# Mutating a minibinder against bacterial ribonuclease P protein

A tryptophan on a strand stands out at this site on the bacterial ribonuclease P protein component, with a helical phenylalanine and several arginines and lysines for company. The binder is a helical, 70-residue miniprotein. Nothing here comes from experiment: every structure and outcome is a prediction.

Target: MDFGLVSEPEEAAPSSSAAGVRAGSASPRSGRQYLPLRGRESFADVFGTGVWRRQGGVTVVCGPGRDEVPAVGIVASRKKVGGAVQRNRARRRIRAALDCLRLQKGSYIVIASRQVLDAPFEVLVRWLEVTVKEESTRE

Starting binder: QDEEEFRKLFKILTEKFLEYLGPELPVEDKEKVTKKEIKELASEVRRFLRKLGVNPSMQNFIEFIEEILQ

Co-folded model of the target and the binder:
């Protein structure tokens, strides 16, 4: 045994729950102010045409948005961040820090480094704020 | 022509690299797309960039690819 902490009624699961019930499956969106950047074409466009900005432990590639809602992709590689646990933590920290910001419309790729794991949260927020913001309000 | 060939190579490079980095491949297993293949594509694209002139975004992308593959 097992995970089955039978603390909740099993019968609450629908008969089609043969695939198992996931706690978060009922809320497909996190309620974030941005959408996930999806699809190889979108990543390719941003990488190839976006403006690259670096601050501290993050690099952000900023491209034009396709919608009024900004889109963000997070890249946490083994080379720059580490193992799977570290990469997942880096992604979570970046998502949390982005939630502290009001992104303008646009498509963004955030490239993490190991420093994202160790920086104080407020520092991470400032790194992202600087890199997602245009150098001037015109861009 | 050179510009058309560049766009084809850049697209292929980008697709292969994103497969290497995609959530399923780079997180779990990055041996499906070889570093050698990506490095060869990057060399070709960089050669075209030198012929066609500097493009800051594409140059930054190629440098990022090379960093990941070191």
């Amino acid at each position: 045994m097992d995970f089955g902490l039978v603390s909740e009624p099993e019968e609450a699961a629908p008969s089609s729950s043969a695939a198992g019930v996931r706690a978060g499956s009922a809320s497909p969106r996190s309620g974030r102010q941005y959408l996930p950047l999806r699809g190889r074409e979108s990543f390719a466009d941003v990488f190839g045409t976006g403006v690259w900005r670096r601050q501290g432990g993050v690099t952000v590639v900023c491209g034009p948005g396709r919608d009024e809602v900004p889109a963000v992709g997070i890249v946490a590689s083994r080379k720059k961040v580490g193992g799977a646990v570290q990469r997942n933590r880096a992604r979570r920290r970046i998502r949390a820090a982005l939630d502290c910001l009001r992104l303008q419309k646009g498509s963004y790729i955030v490239i993490a480094s190991r420093q994202v794991l160790d920086a104080p949260f407020e520092v991470l927020v400032r790194w992202l704020e600087v890199t997602v913001k245009e150098e001037s309000t015109r861009e | 022509q050179d510009e058309e060939e560049f766009r084809k190579l850049f697209k292929i490079l980008t697709e292969k690299f994103l497969e290497y980095l995609g959530p399923e491949l780079p997180v779990e297993d990055k041996e499906k797309v070889t570093k050698k293949e990506i490095k060869e594509l990057a060399s070709e694209v960089r050669r075209f960039l030198r012929k066609l002139g500097v493009n800051p975004s594409m140059q930054n992308f190629i440098e990022f690819i090379e960093e990941i593959l070191q």

Each round mutates the running best, initially the starting binder, and is compared with it.

Round 1. Q: What does L18F/F61V do? Binder L18, in helix 1, touches target R40, A44 and F47; F61, in helix 3, touches target F47 and W52. A: Predicted binding is far weaker. No reliable pose emerges, perhaps because both mutations reshape the packing around F47.

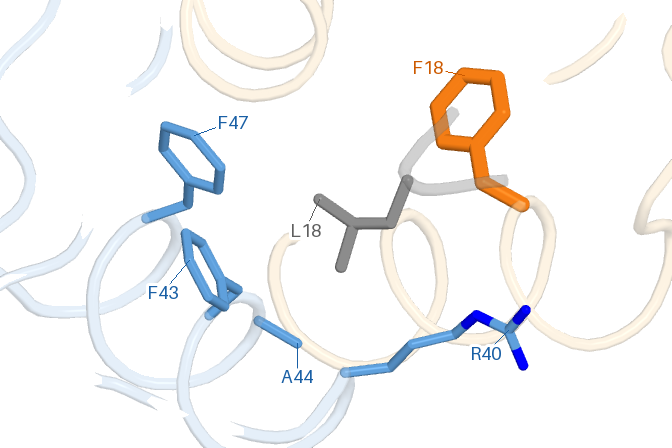
L18F overlaid on the earlier pose by target R40, F43, A44 and F47, with the old side chain gray, the new orange and the target blue. Dashes in these pictures mark polar contacts in a single prediction; the text goes by what most predictions agree on, which may be fewer bonds.

Round 2. Q: How about N60V? This helix 3 asparagine rests on target W52 and hydrogen-bonds to R54. A: The variant is a poorer predicted binder. Its placement is uncertain; valine cannot make that hydrogen bond, which may matter.

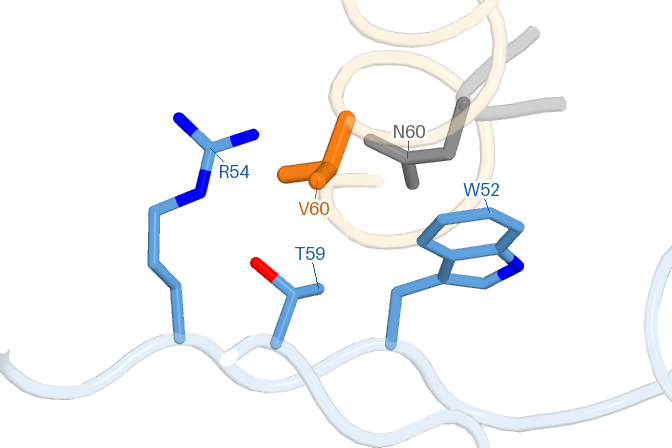
N60V near target W52, R54 and T59.

Round 3. Q: What follows from F64W? F64, in helix 3, lies against target F47, W52 and I111. A: The modelled interaction gets much weaker. No convincing pose remains, suggesting that the larger ring lacks room.

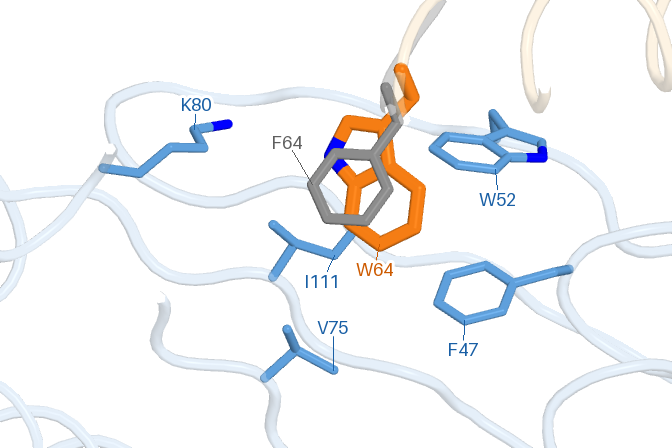
F64W overlaid on the earlier pose by target F47, W52 and I111.

Round 4. Q: And L18P/V27Y? L18 meets target R40, A44 and F47, while loop residue V27 has no steady partner. A: This variant is predicted to bind far more weakly. Its pose is unresolved; proline plausibly disrupts helix 1, though tyrosine may contribute.

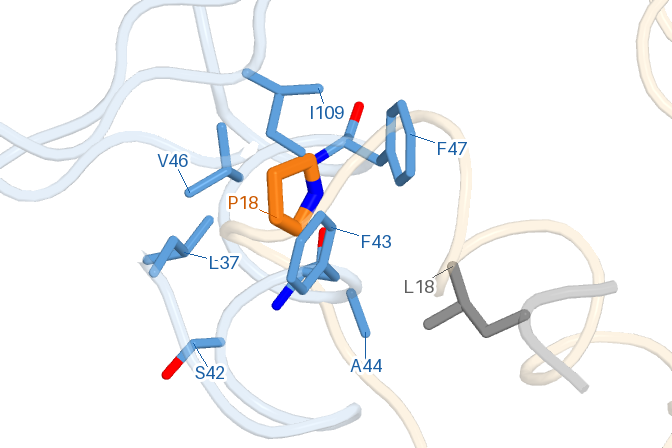
L18P overlaid on the earlier pose by target F43, A44 and F47.

Round 5. Q: What about F61L/F64W? Both phenylalanines contact target F47 and W52, and F64 also reaches I111. A: Predicted binding is again much weaker, with no dependable pose. F64W does similar damage alone, so this says little about L61.

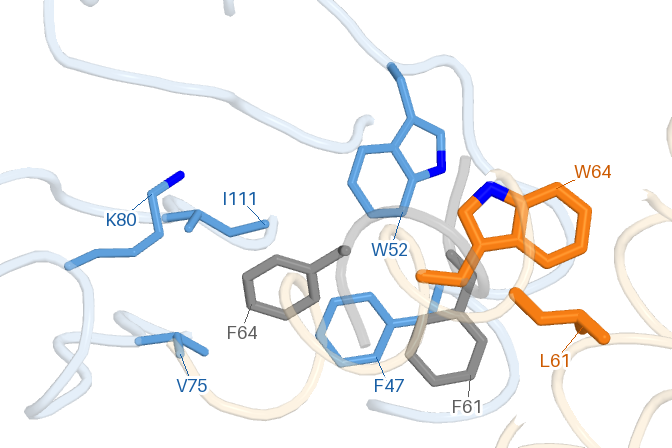
F61L/F64W overlaid on the earlier pose by target F47, W52 and I111.

Round 6. Q: How does N60F/F64Y fare? Both original residues touch target W52; N60 also bonds to R54, and F64 meets F47 and I111. A: It is a far poorer predicted binder. The model cannot place it confidently, possibly because the added bulk crowds W52.

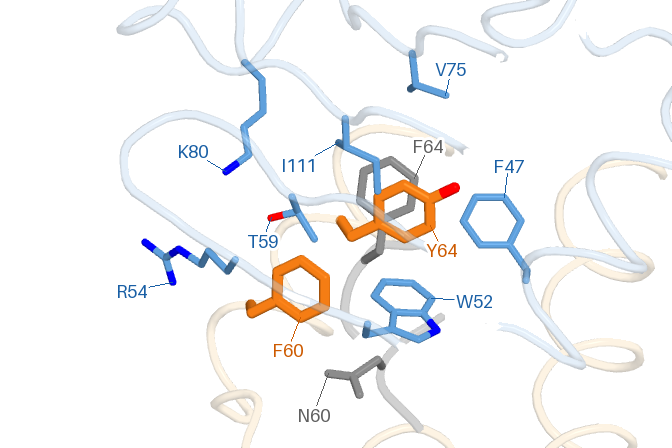
N60F/F64Y near target F47, W52 and R54.

Round 7. Q: What happens with S57G/F61A? S57, in helix 3, hydrogen-bonds to the backbone of target T49 and G50 and, through its own backbone, to W52. F61 covers target F47 and W52. A: The modelled interaction gets weaker. The pose is uncertain, and losing either the hydroxyl or the ring could be responsible.

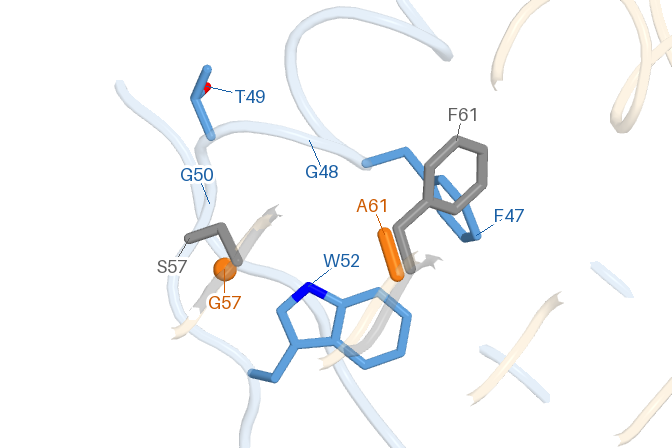
S57G/F61A near target F47, T49, G50 and W52.

Round 8. Q: What comes of G22D/I68V? Loop residue G22 has no steady contact; I68, in helix 3, leans on target K80. A: Predicted binding is stronger, and this becomes the running best. D22 forms a salt bridge with target R91, and V68 grazes S77 and K79. The pose shifts, bringing binder K11 to target E41 and binder E15 to target R40. Better charge pairing may explain the gain, though neither mutation is tested alone.

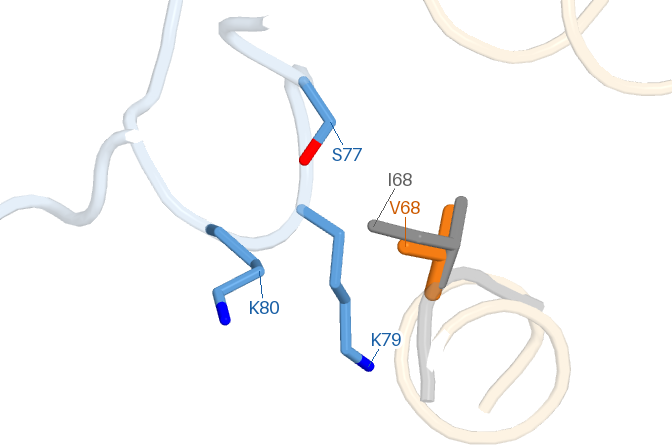
I68V near target S77, K79 and K80.

Round 9. Q: What does V27A/V68E do? V27 now rests on target R40 and F43, and V68 brushes S77 and K79. A: Predicted binding is about the same, so the running best stays. E68 hydrogen-bonds to target S77 and touches K80, while A27 skims R78. Binder L21 and E67 lose packing on target S77 and K80, respectively, so gains and losses may cancel.

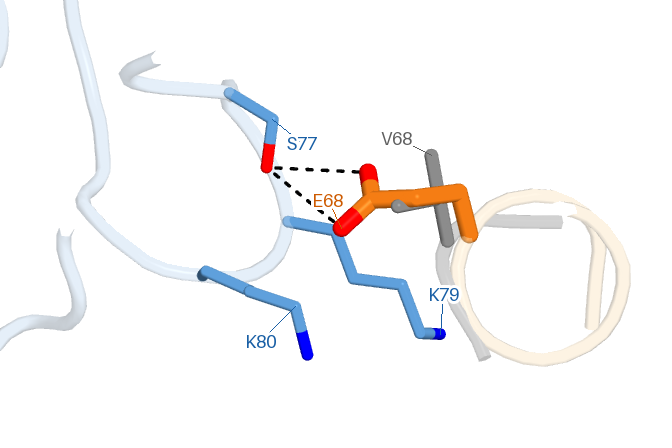
V68E near target S77, K79 and K80.

Round 10. Q: How about F10L/L18P? These helix 1 residues contact target G48 and F43, respectively. A: The modelled interaction gets far weaker. No trustworthy pose appears; proline in the helix is again a suspect, but the lost ring could also count.

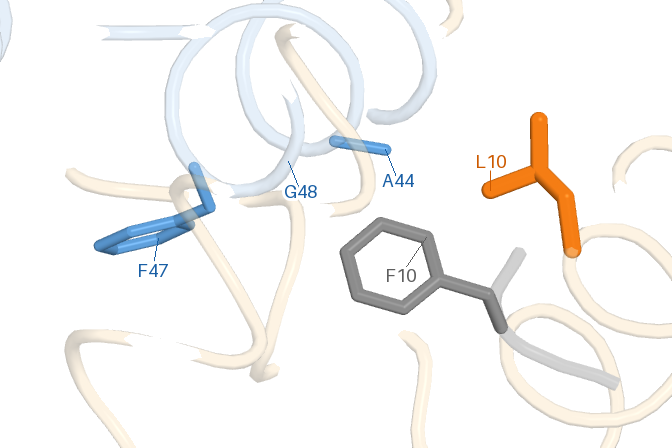
F10L overlaid on the earlier pose by target A44, F47 and G48.

Round 11. Q: And E67L/V68A? E67, in helix 3, packs against target K80 and forms a salt bridge with it; V68 lightly touches S77 and K79. A: The pair is predicted to bind much more weakly. L67 only grazes target K79, A68 keeps valine's faint contacts, and binder E19 loses target R40. The missing salt bridges are a likely cause.

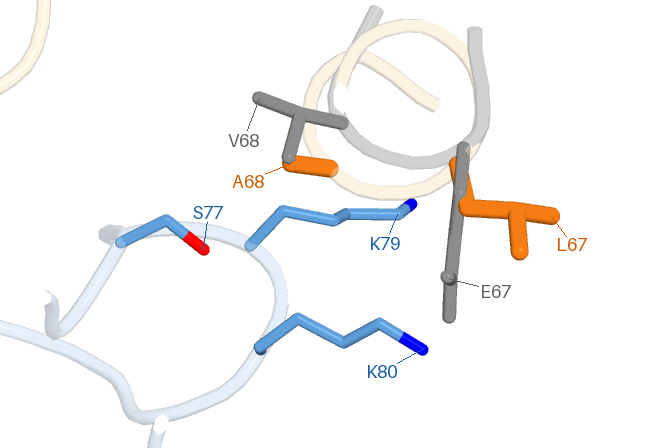
E67L/V68A near target S77, K79 and K80.

Round 12. Q: What follows from V27T? The loop valine sits against target R40 and F43. A: Predicted binding is essentially unchanged, and the mutation is not kept. T27 has no steady target contact, suggesting that valine's packing contributes little.

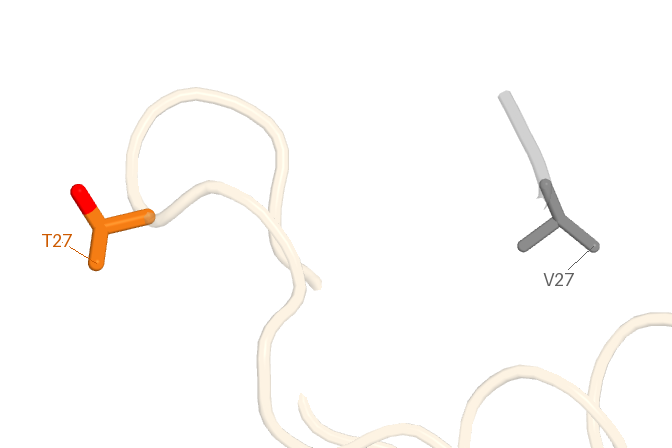
V27T with the old binder overlaid on the new pose and no target residue close enough to draw.

Round 13. Q: How does S57Y/Q70M fare? S57 touches target G48 and T49 and hydrogen-bonds to G50 and W52; the backbone of terminal Q70 bonds to target K79. A: This is a poorer predicted binder. M70 keeps the backbone bond, but Y57 trades serine's hydrogen bonds for packing on target V51 and W52. Despite gains elsewhere, binder E67 loses packing on target K80. Tyrosine may be too large for serine's niche.

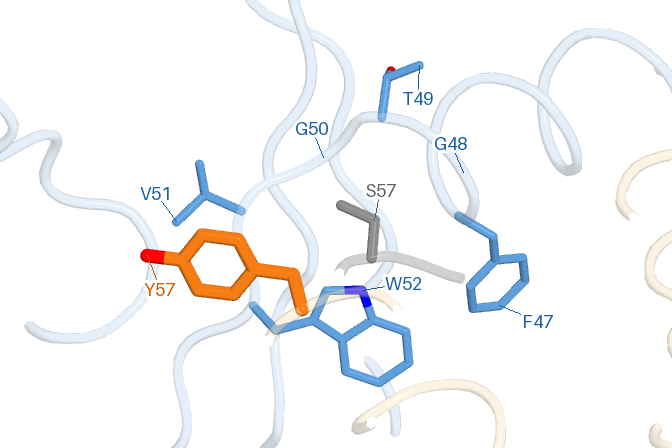
S57Y near target G48, T49, G50, V51 and W52.

Round 14. Q: What about F64L? In the current pose, F64 contacts target W52, V75, K80 and I111. A: The modelled interaction gets stronger, and F64L joins the running best. L64 keeps those partners except V75; the pose shifts, and binder E19 loses target R40. Contacts alone do not explain the gain, but, given the tryptophan result, a smaller hydrophobic side chain may fit more comfortably.

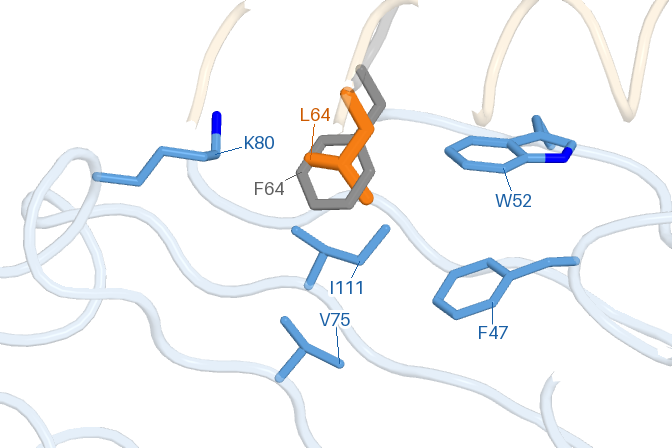
F64L near target W52, V75, K80 and I111.

Round 15. Q: What happens with E15A/S57G? E15, in helix 1, lies on target R40; S57 touches G48 and T49 and bonds to G50 and W52. A: Predicted binding is weaker. A15 still touches R40, but G57 retains only the backbone bond to W52. The pose shifts, adding loop contacts while binder F10, T14 and L21 lose some packing. Serine may help hold the binder in register, though the lost charge could matter too.

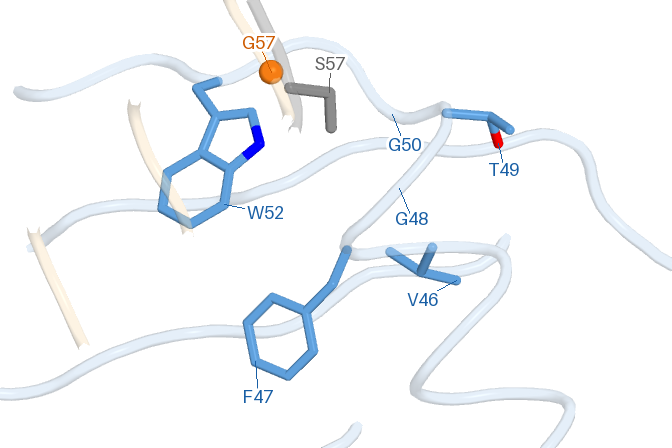
S57G near target G48, T49, G50 and W52.

Round 16. Q: What does F6M/L25D do? Neither F6, in helix 1, nor loop residue L25 has a steady target contact. A: The variant is predicted to bind more tightly and becomes the running best. M6 still has no partner, whereas D25 forms salt bridges with target R78 and R87. That pairing is the likelier explanation, although an indirect effect of M6 remains possible.

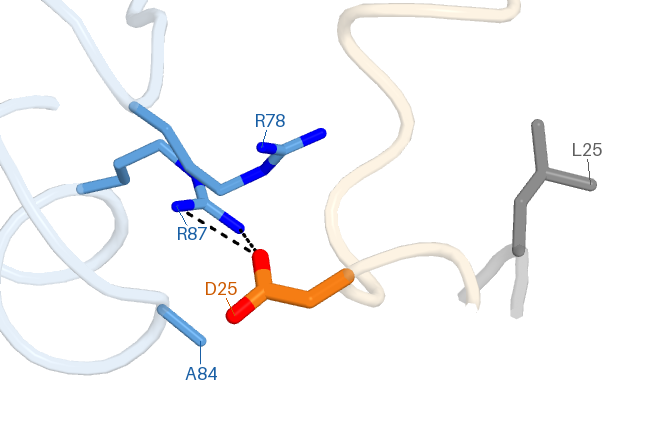
L25D near target R78, A84 and R87, with the old binder overlaid on the new pose.

Round 17. Q: And P23L/F61A? The backbone of loop residue P23 hydrogen-bonds to target R87, and F61 packs against F47 and W52. A: The result is a much poorer predicted binder. It finds no reliable pose, perhaps because the loop loosens, the aromatic packing disappears, or both.

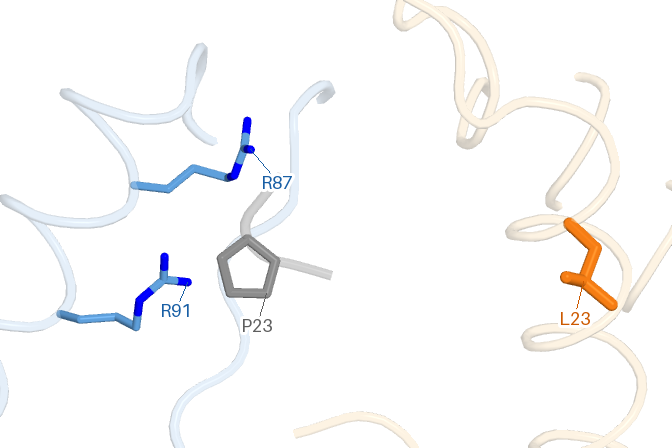
P23L overlaid on the earlier pose by target R87 and R91.

Round 18. Q: What comes of T14V/S57G? T14, in helix 1, meets target F43, A44 and F47; S57 touches G48 and T49 and bonds to the G50 backbone. A: The modelled interaction gets weaker. V14 keeps threonine's partners, while G57 only skims target F47, G48 and W52. The pose shifts, breaking salt bridges from binder E15 and E31 to target R40 and R78. The missing serine hydroxyl is again a plausible cause.

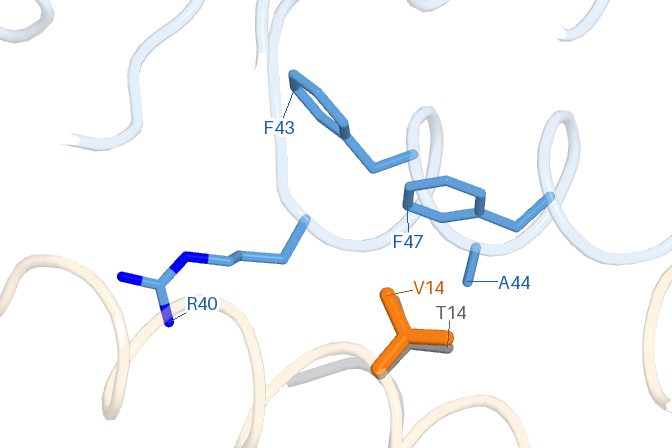
T14V near target F43, A44 and F47, with the old binder overlaid on the new pose.

The best design comes from round 16 and carries F6M/G22D/L25D/F64L/I68V. It is a far better predicted binder than the start, with a confidently modelled interface.

Final binder: QDEEEMRKLFKILTEKFLEYLDPEDPVEDKEKVTKKEIKELASEVRRFLRKLGVNPSMQNFIELIEEVLQ

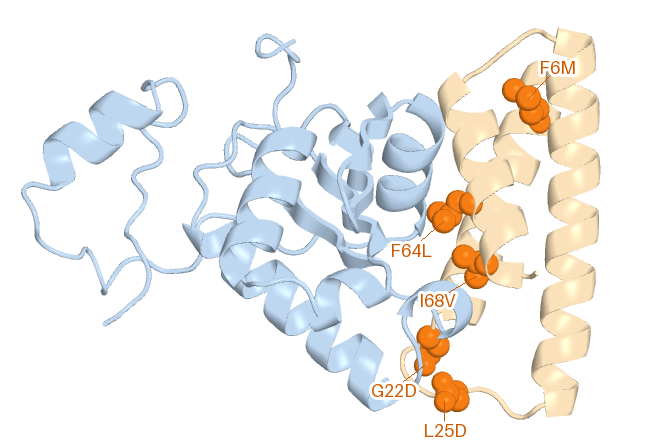
The final complex, with the target pale blue, the binder pale orange and side chains that differ from the start as orange spheres.

So what does this target want? The predictions favor well-fitted packing over target F43, F47, W52 and I111, supplied by binder F10, T14, L18, F61 and L64. Position 64 does best with leucine, while 61 appears to suit phenylalanine, though it is never mutated alone. Alongside, they favor small polar residues: S57 bonding to the target G50 backbone, and N60 beside target W52.

Around that core, the favored design pairs opposite charges: binder D25 with target R78 and R87, E31 with R78, E15 with R40, E67 with K80, and K11 with E41. The D22 salt bridge does not persist in the final model, and position 27 tolerates threonine.

The predictions argue against tryptophan at 64 and valine at 60. On the less direct evidence of paired mutations, they also discourage tyrosine at 64, proline in helix 1, shrinking F61, replacing S57 or P23, and removing the charge of E67.